The surface of bacterial shikimate kinase covered by this binder is mostly helical, with charged side chains set among aromatic and nonpolar ones. The binder was a 65-residue miniprotein with two helices. All structures and binding effects described here were computed, and none was measured in a laboratory.

Target sequence: MERSIALTGFMTAGKSSIGPQLAMRLGLAFTDLDEMLVQDEAASIGELFERYGEAGFRERESGLLRAVLDGPVCVLSTGGGIIHSEDNRRRLARASTVVWLDLRFETVRVRLREAGGGTRPLIRQLGPEGLRDLHYRRRPLYASCADLRIDADRAAPGRLARHIAAHLQRDASL

Starting binder: MIKLSKEEIIELYKILSRADDKLFKKKRKAIEKGASEEEIKEIVSKMDRVDFIFDILISLFKEIN

Modelled complex:
Amino acid sequence: MERSIALTGFMTAGKSSIGPQLAMRLGLAFTDLDEMLVQDEAASIGELFERYGEAGFRERESGLLRAVLDGPVCVLSTGGGIIHSEDNRRRLARASTVVWLDLRFETVRVRLREAGGGTRPLIRQLGPEGLRDLHYRRRPLYASCADLRIDADRAAPGRLARHIAAHLQRDASL
Amino acid sequence: MIKLSKEEIIELYKILSRADDKLFKKKRKAIEKGASEEEIKEIVSKMDRVDFIFDILISLFKEIN
């Protein structure tokens, strides 16, 4: 692979489940941007939002995105809000192959309920209807920088990872 | 050649997303009620057509970028 593979998608889309399996199939390292933020700051995502506010969190997120995309080729899992910044969308589109794990809101709602509710600051702040509206607004933004849209509602993470890897390897050989 | 603004493509995507969400909910309810394979296939067929249109909209974004 000549470029990093960036996984985008709303919360619960399966980026952290699919990403490592995709990286293994492609022979690439796996990087999770949210985990990098947590490790760099020794604080949870929720604590980072509390400490720095959304704007401060997004600035840090964008800085790490740039650093990862300037580094060795990898499979990168991004946070659900990575597409908030137009600059981030441009960087993703120009410096990586963007695989959007598309997820309908009904599936988000079910997965969040199964995970024991929202621990993320935005989930607590927005409530169910606010979260639905956020999903609606973000979906075209994911689309705007995507090279490949994957229906994440339909199959288990391992099957999706295999499907994505086959698609990317076919396009690279062309 | 179709020439749409970025804003127009975003609005089309939003409209289509609402239709897609309604189809997805309809599918889940049909499965829960034990609907026939034929009824479920009909809903899936509509969702597949919507997926095709999503792919077109993504292609239009790429032409603008």
């Amino acid at each position: 692979m000549e470029r990093s593979i960036a996984l985008t998608g709303f919360m619960t889309a399966g980026k952290s489940s699919i990403g490592p399996q995709l990286a293994m199939r492609l022979g690439l390292a796996f990087t999770d941007l949210d985990e990098m933020l947590v490790q760099d700051e020794a604080a949870s995502i929720g604590e980072l939002f509390e400490r720095y506010g959304e704007a401060g969190f997004r600035e840090r997120e964008s800085g790490l995105l740039r650093a990862v995309l300037d580094g060795p080729v990898c499979v990168l899992s991004t946070g659900g809000g990575i597409i908030h910044s137009e600059d981030n969308r441009r960087r993703l589109a120009r410096a990586s192959t963007v695989v959007w794990l598309d997820l309908r809101f009904e599936t988000v709602r079910v997965r969040l309920r199964e995970a024991g509710g929202g621990t993320r600051p935005l989930i607590r702040q927005l409530g169910p209807e606010g979260l639905r509206d956020l999903h609606y607004r973000r979906r075209p933004l994911y689309a705007s920088c995507a090279d490949l849209r994957i229906d994440a509602d339909r199959a288990a993470p391992g099957r999706l990872a295999r499907h994505i890897a086959a698609h990317l390897q076919r396009d690279a050989s062309l | 050649m179709i020439k749409l603004s970025k804003e127009e493509i975003i609005e089309l995507y939003k409209i289509l997303s609402r239709a897609d969400d309604k189809l997805f909910k309809k599918k889940r309810k049909a499965i829960e009620k034990g609907a026939s394979e034929e009824e479920i296939k009909e809903i899936v067929s509509k969702m597949d057509r919507v997926d095709f249109i999503f792919d077109i909209l993504i292609s239009l974004f790429k032409e603008i970028n």

Each candidate was made from the best design so far, called the parent, and compared with it.

## Candidate 1

Following Y13D and F24N, the target was predicted to be bound worse than by the starting design. Both substitutions replaced aromatic rings on the binder's first helix with small polar groups. Neither design could be placed reliably on the target, so contacts offered no explanation. The starting design remained the parent.

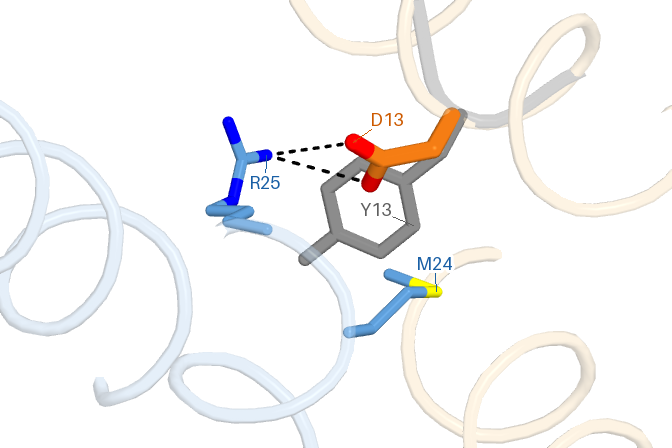
Y13D near target Met24 and Arg25, with the designs superimposed, the old side chain gray, the new one orange and target residues blue. Dashes in these pictures mark polar contacts in a single prediction; the text counts only contacts that most of the models share.

## Candidate 2

Swapped into the parent, N65E greatly boosted predicted binding, and the binder now had a well-defined position. The new glutamate, at its C-terminus, formed a salt bridge with target Arg89 and lay against target Glu86. Pairing with the arginine probably anchored this end of the binder and outweighed repulsion from the neighbouring acid. This candidate became the parent.

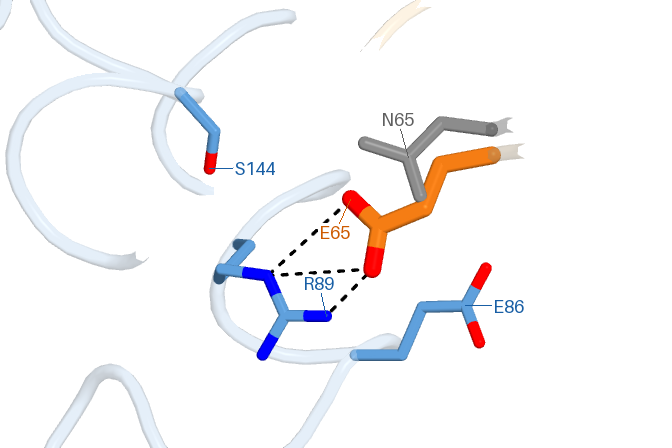
N65E with target Glu86, Arg89 and Ser144, the designs superimposed.

## Candidate 3

With I10R, the binder was expected to bind the target far less readily. Ile10, on its first helix, had rested against target Arg137, whereas the variant had no dependable placement. A long, positive side chain was probably a poor substitute for a compact nonpolar one, especially beside another arginine. The parent kept Ile10.

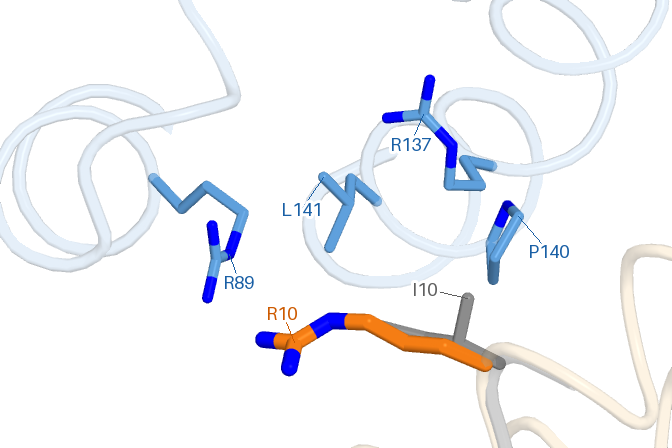
I10R superimposed on the parent complex, near target Arg89, Arg137, Pro140 and Leu141.

## Candidate 4

Following I58F, modelled binding was worse than the parent's. Ile58, on the binder's second helix, had fitted against target Pro140 and Ala143. The phenylalanine kept Ala143 but met target Trp100, Ala146, Leu148 and Arg149 as the binder shifted. Binder Ile10 traded target Arg137 for Pro140 and binder Tyr13 gained contacts, while binder Lys14 lost target Asp133 and Tyr136. The ring seemed too bulky for the original fit, and it was dropped.

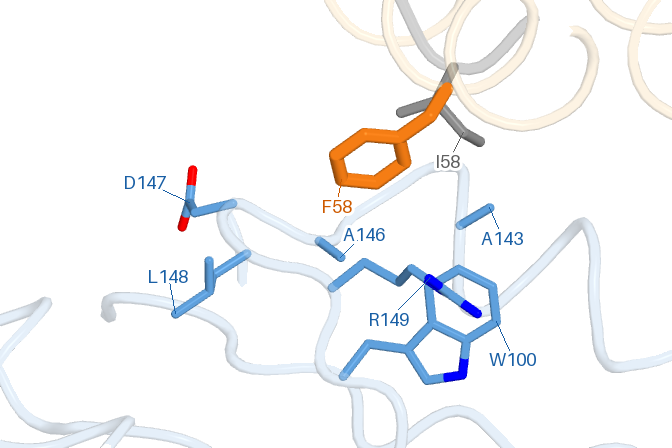
I58F with target Trp100, Ala143, Ala146, Leu148 and Arg149, the designs superimposed.

## Candidate 5

Introduced together on the first helix, K14A and F24Y improved predicted binding. Ala14 gave up the lysine's salt bridge with target Asp133 but still touched target Tyr136. Tyr24 stayed against target Arg104 and lost the phenylalanine's contact with target Asp153. Elsewhere, binder Ile10 reached target Pro140, and binder Asp21 gained a salt bridge with Arg104. The helix may have seated more closely, though neither substitution could be credited alone. Both were carried into the new parent.

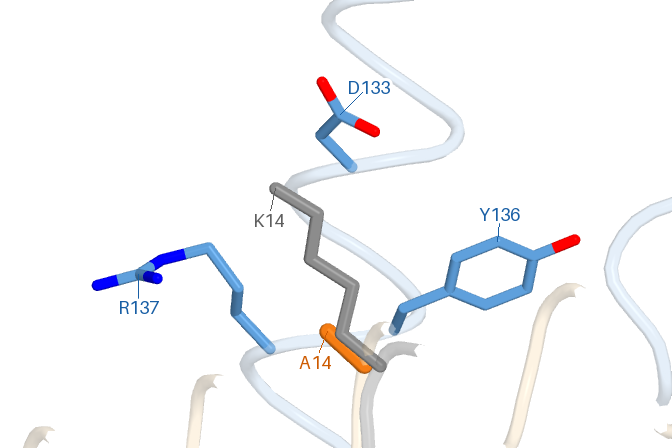
K14A with target Asp133, Tyr136 and Arg137.

## Candidate 6

Carrying A14L and F61Y, the binder was predicted to bind far less readily, and its position became uncertain. Binder Ala14 had touched target Tyr136, while Phe61, on the second helix, had nestled against target Arg89, Leu141 and Ser144. Leucine may have crowded the former site, or the tyrosine hydroxyl may have suited the latter poorly. Neither was kept.

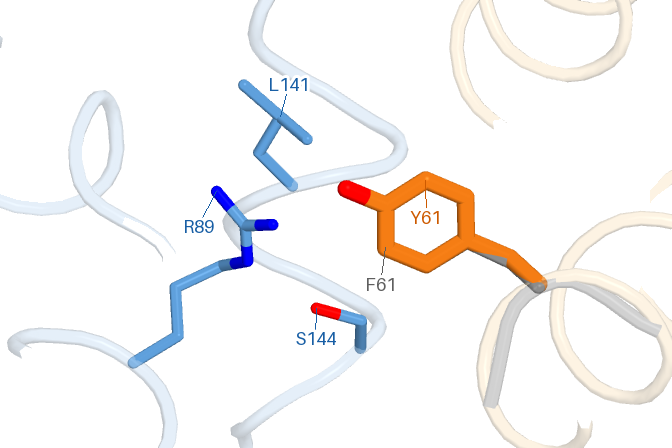
F61Y superimposed on the parent complex, near target Arg89, Leu141 and Ser144.

## Candidate 7

Following R18E, the target was expected to be bound about as well as by the parent. Arg18, on the binder's first helix, had formed a salt bridge with target Glu129 but also sat near the positive target Arg132. Glutamate lost both interactions and kept the contact with target Tyr136. The lost attraction and relieved repulsion may have cancelled. The parent was unchanged.

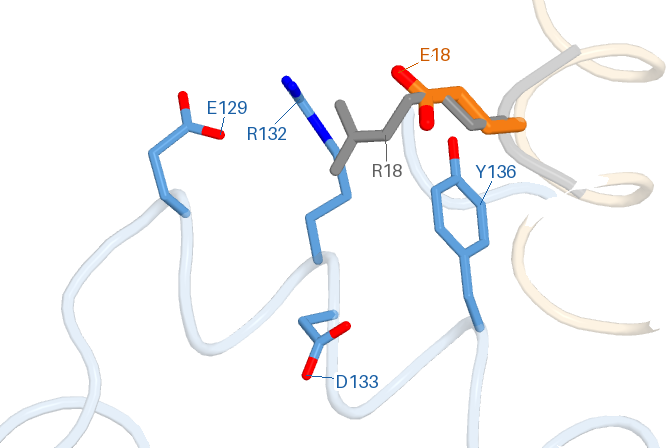
R18E with target Glu129, Arg132, Asp133 and Tyr136.

## Candidate 8

Placed in the parent, K62E impaired modelled binding. Both lysine and glutamate lay against target Ser144 from the end of the binder's second helix, so the contacts did not explain the decline. Lys62 stayed.

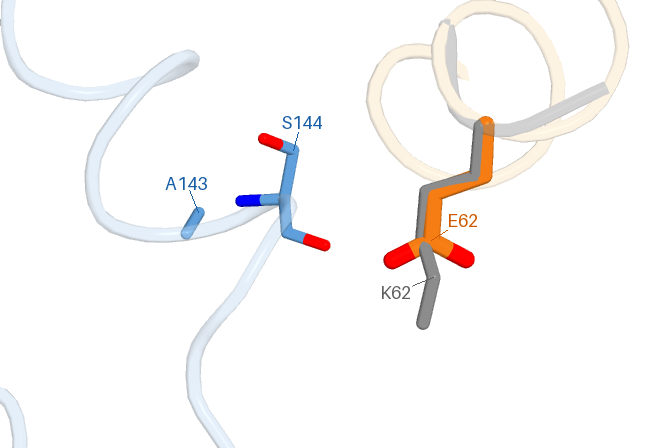
K62E with target Ala143 and Ser144.

## Candidate 9

With R18E and D21N, the binder was predicted to bind much as before. Glu18 again kept only target Tyr136. Binder Asp21 had formed a salt bridge with target Arg104 and both touched and hydrogen-bonded to Tyr136. Asn21 instead hydrogen-bonded to the backbone of target Phe105 and Glu106. Binder Tyr24 and Lys25 also reached Glu106, and Tyr24 met target Asp153. These new contacts plausibly offset the losses, but the pair was not adopted.

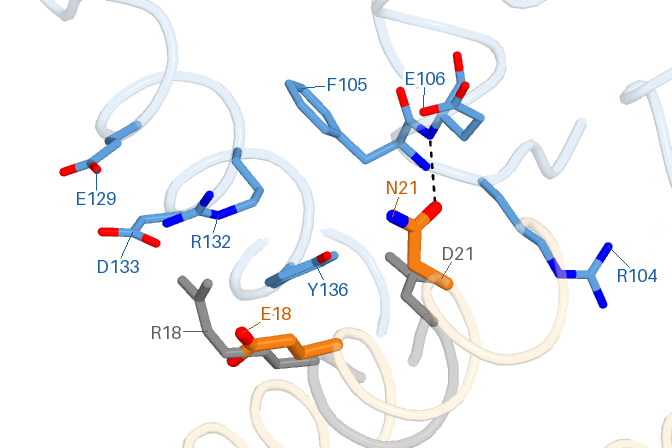
D21N and R18E with target Arg104, Phe105, Glu106, Glu129, Arg132 and Tyr136.

## Candidate 10

Following K6R and D21Q, predicted binding was far worse, with no reliable placement. Lys6, early in the binder's first helix, had paired with target Glu86 close to target Arg89, while binder Asp21 had engaged target Arg104 and Tyr136. Since asparagine had been tolerated at 21, lost charge alone seemed an unlikely cause. Glutamine's extra length or arginine's bulkier tip could have been responsible. Both were discarded.

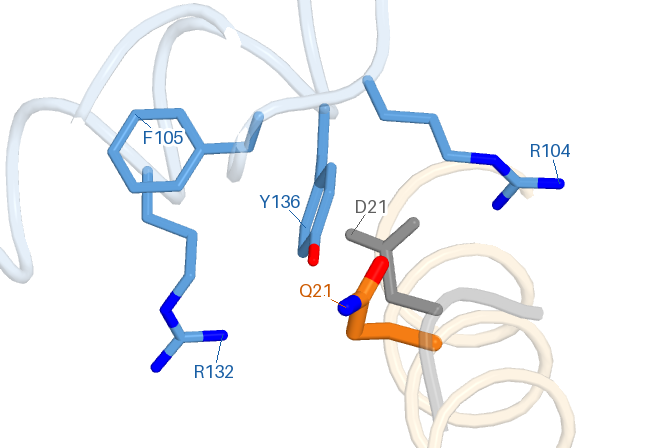
D21Q with target Arg104, Phe105, Arg132 and Tyr136.

## Candidate 11

Swapped into the second helix, F54Q hardly altered computed binding. The binder's phenylalanine only grazed target Arg139, as did the glutamine, suggesting that the ring contributed little to the interface. The parent kept Phe54.

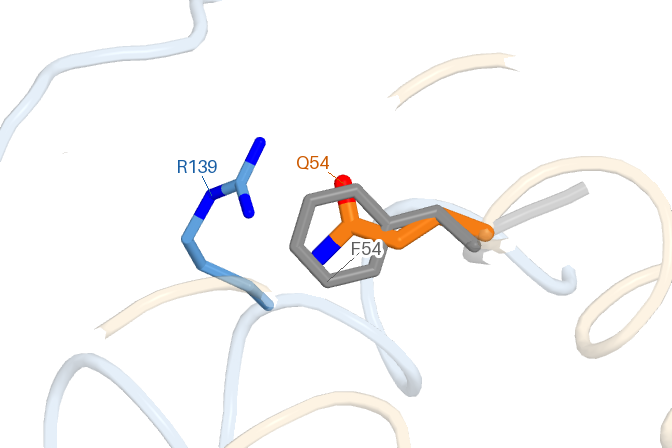
F54Q with target Arg139.

## Candidate 12

Bearing K26E, the binder was expected to bind about as readily as before. This first-helix position made no lasting contact with the target in either form, which probably explained why reversing its charge mattered so little. The parent stood.

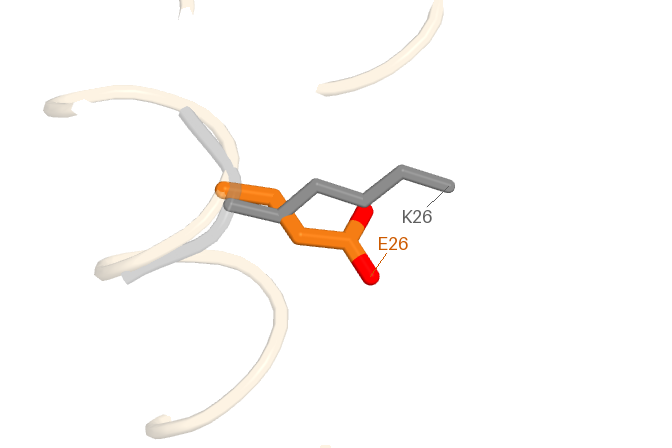
K26E, with no target residue close enough to draw.

## Candidate 13

Following K25V, modelled binding was about level with the parent's. Neither the binder's lysine nor the valine touched the target consistently, so a nonpolar group here apparently had nothing to bury itself against. Lys25 was retained.

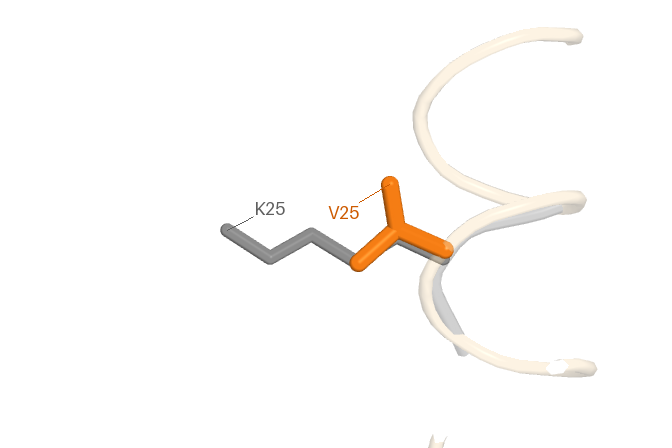
K25V, with no target residue near enough to show.

## Candidate 14

Combined in the parent, F61Y and E65Q greatly impaired predicted binding. Binder Tyr61 kept target Ser144 but lost Arg89 and Leu141, and binder Gln65 no longer engaged target Arg89 or Glu86. Binder Lys6 also moved away from Arg89, and binder Asp21 lost its salt bridge with target Arg104, although Tyr24 gained target Asp153. The C-terminal anchor seemed to have loosened, but the two substitutions' effects could not be separated. Both were dropped.

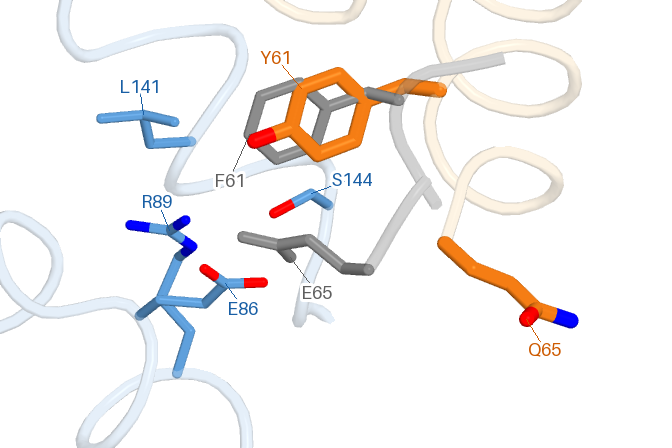
F61Y and E65Q with target Glu86, Arg89, Leu141 and Ser144.

## Candidate 15

With R18E and K25V together, the binder was predicted to bind as before. Binder Glu18 still touched target Tyr136 without the arginine's charged interactions, and binder Val25 made no persistent contact. This matched each substitution's behaviour alone, and the parent was kept.

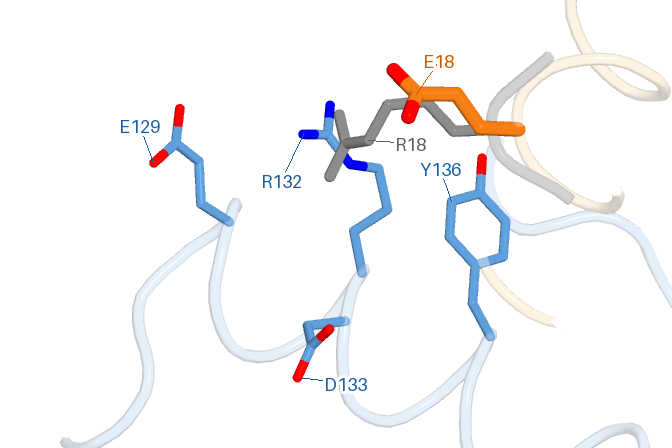
R18E with target Glu129, Arg132, Asp133 and Tyr136.

## Candidate 16

Following K62L, the target was expected to be bound worse than by the parent. Leucine preserved the contact with target Ser144, but binder Glu65 drew away from target Glu86, and binder Arg18 from target Arg132. Those changes did not clearly account for the result. As glutamate had also fared worse, lysine's positive charge or flexible reach may have mattered, and it stayed.

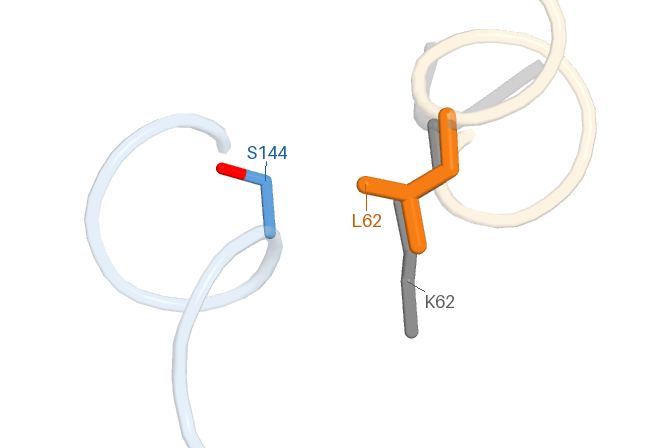
K62L with target Ser144.

## Candidate 17

Introduced into the second helix, F52E left computed binding essentially unchanged. Neither the binder's ring nor the acid engaged the target consistently, so the position appeared to lie outside the interface. The parent kept Phe52.

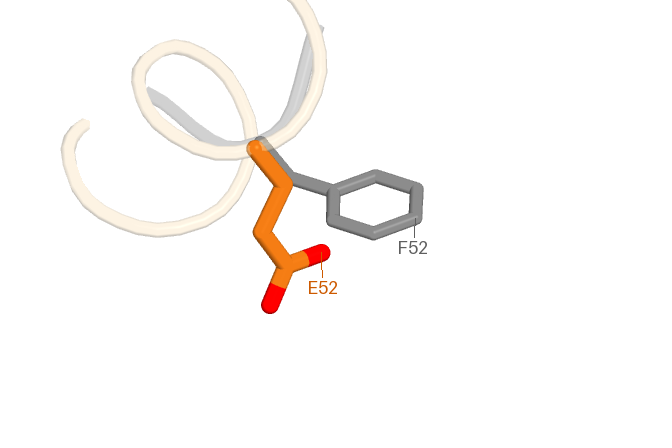
F52E, with no target residue close enough to draw.

## Candidate 18

Carrying I10N, the binder was predicted to bind far less readily and could no longer be placed with confidence. Binder Ile10 had lain against target Arg137 and Pro140. Asparagine is similar in size but polar, so this result, alongside I10R, suggested a need for nonpolar contact with the proline ring and the arginine's carbon chain. The substitution was discarded.

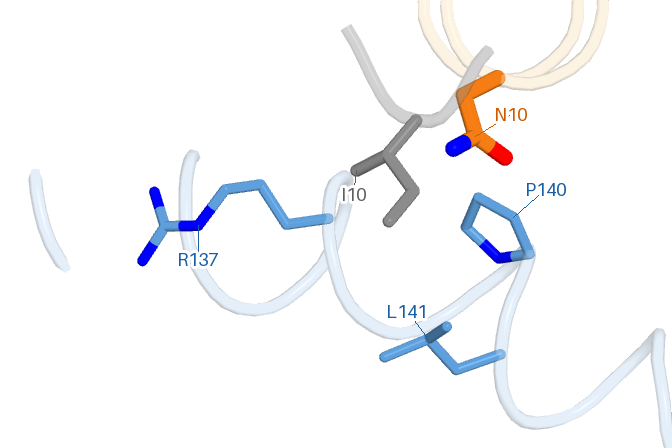
I10N superimposed on the parent complex, near target Arg137, Pro140 and Leu141.

## What the predictions favor

The best design was candidate 5, carrying N65E, K14A and F24Y. It had a confidently modelled interface and far better predicted binding than the starting design.

Final binder: MIKLSKEEIIELYAILSRADDKLYKKKRKAIEKGASEEEIKEIVSKMDRVDFIFDILISLFKEIE

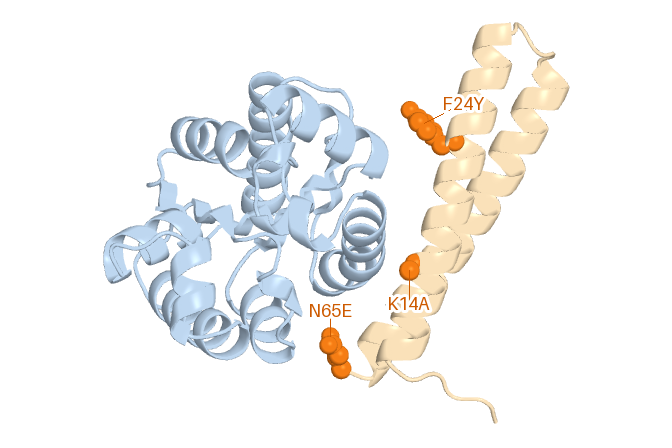
The whole final complex, with the target pale blue, the binder pale orange and side chains that differ from the start as orange spheres.

The predictions favored nonpolar side chains around target Pro140 and Leu141: isoleucine at binder positions 10 and 58, and phenylalanine at 61. Binder Tyr13 also covered Pro140. They favored an acid at binder position 65 to meet target Arg89, the only substitution that improved predicted binding when tried alone, and lysine at 62 beside target Ser144.

Along the first helix, the favored pairing was a small Ala14 against target Tyr136 with Tyr24 against target Arg104. Position 21 accepted aspartate or, alongside R18E, asparagine. Binder Lys6 paired with target Glu86, Glu7 and Glu11 with target Arg137, and Asp20 with Arg104, although none of these was tested alone. Binder positions 18, 25, 26, 52 and 54 tolerated the substitutions tried.

The predictions argued against polar or charged residues at binder position 10, a bulky ring at 58, and glutamate or leucine at 62. They also disfavored K6R with D21Q, and both combinations containing F61Y, though no single substitution in those pairs could be blamed.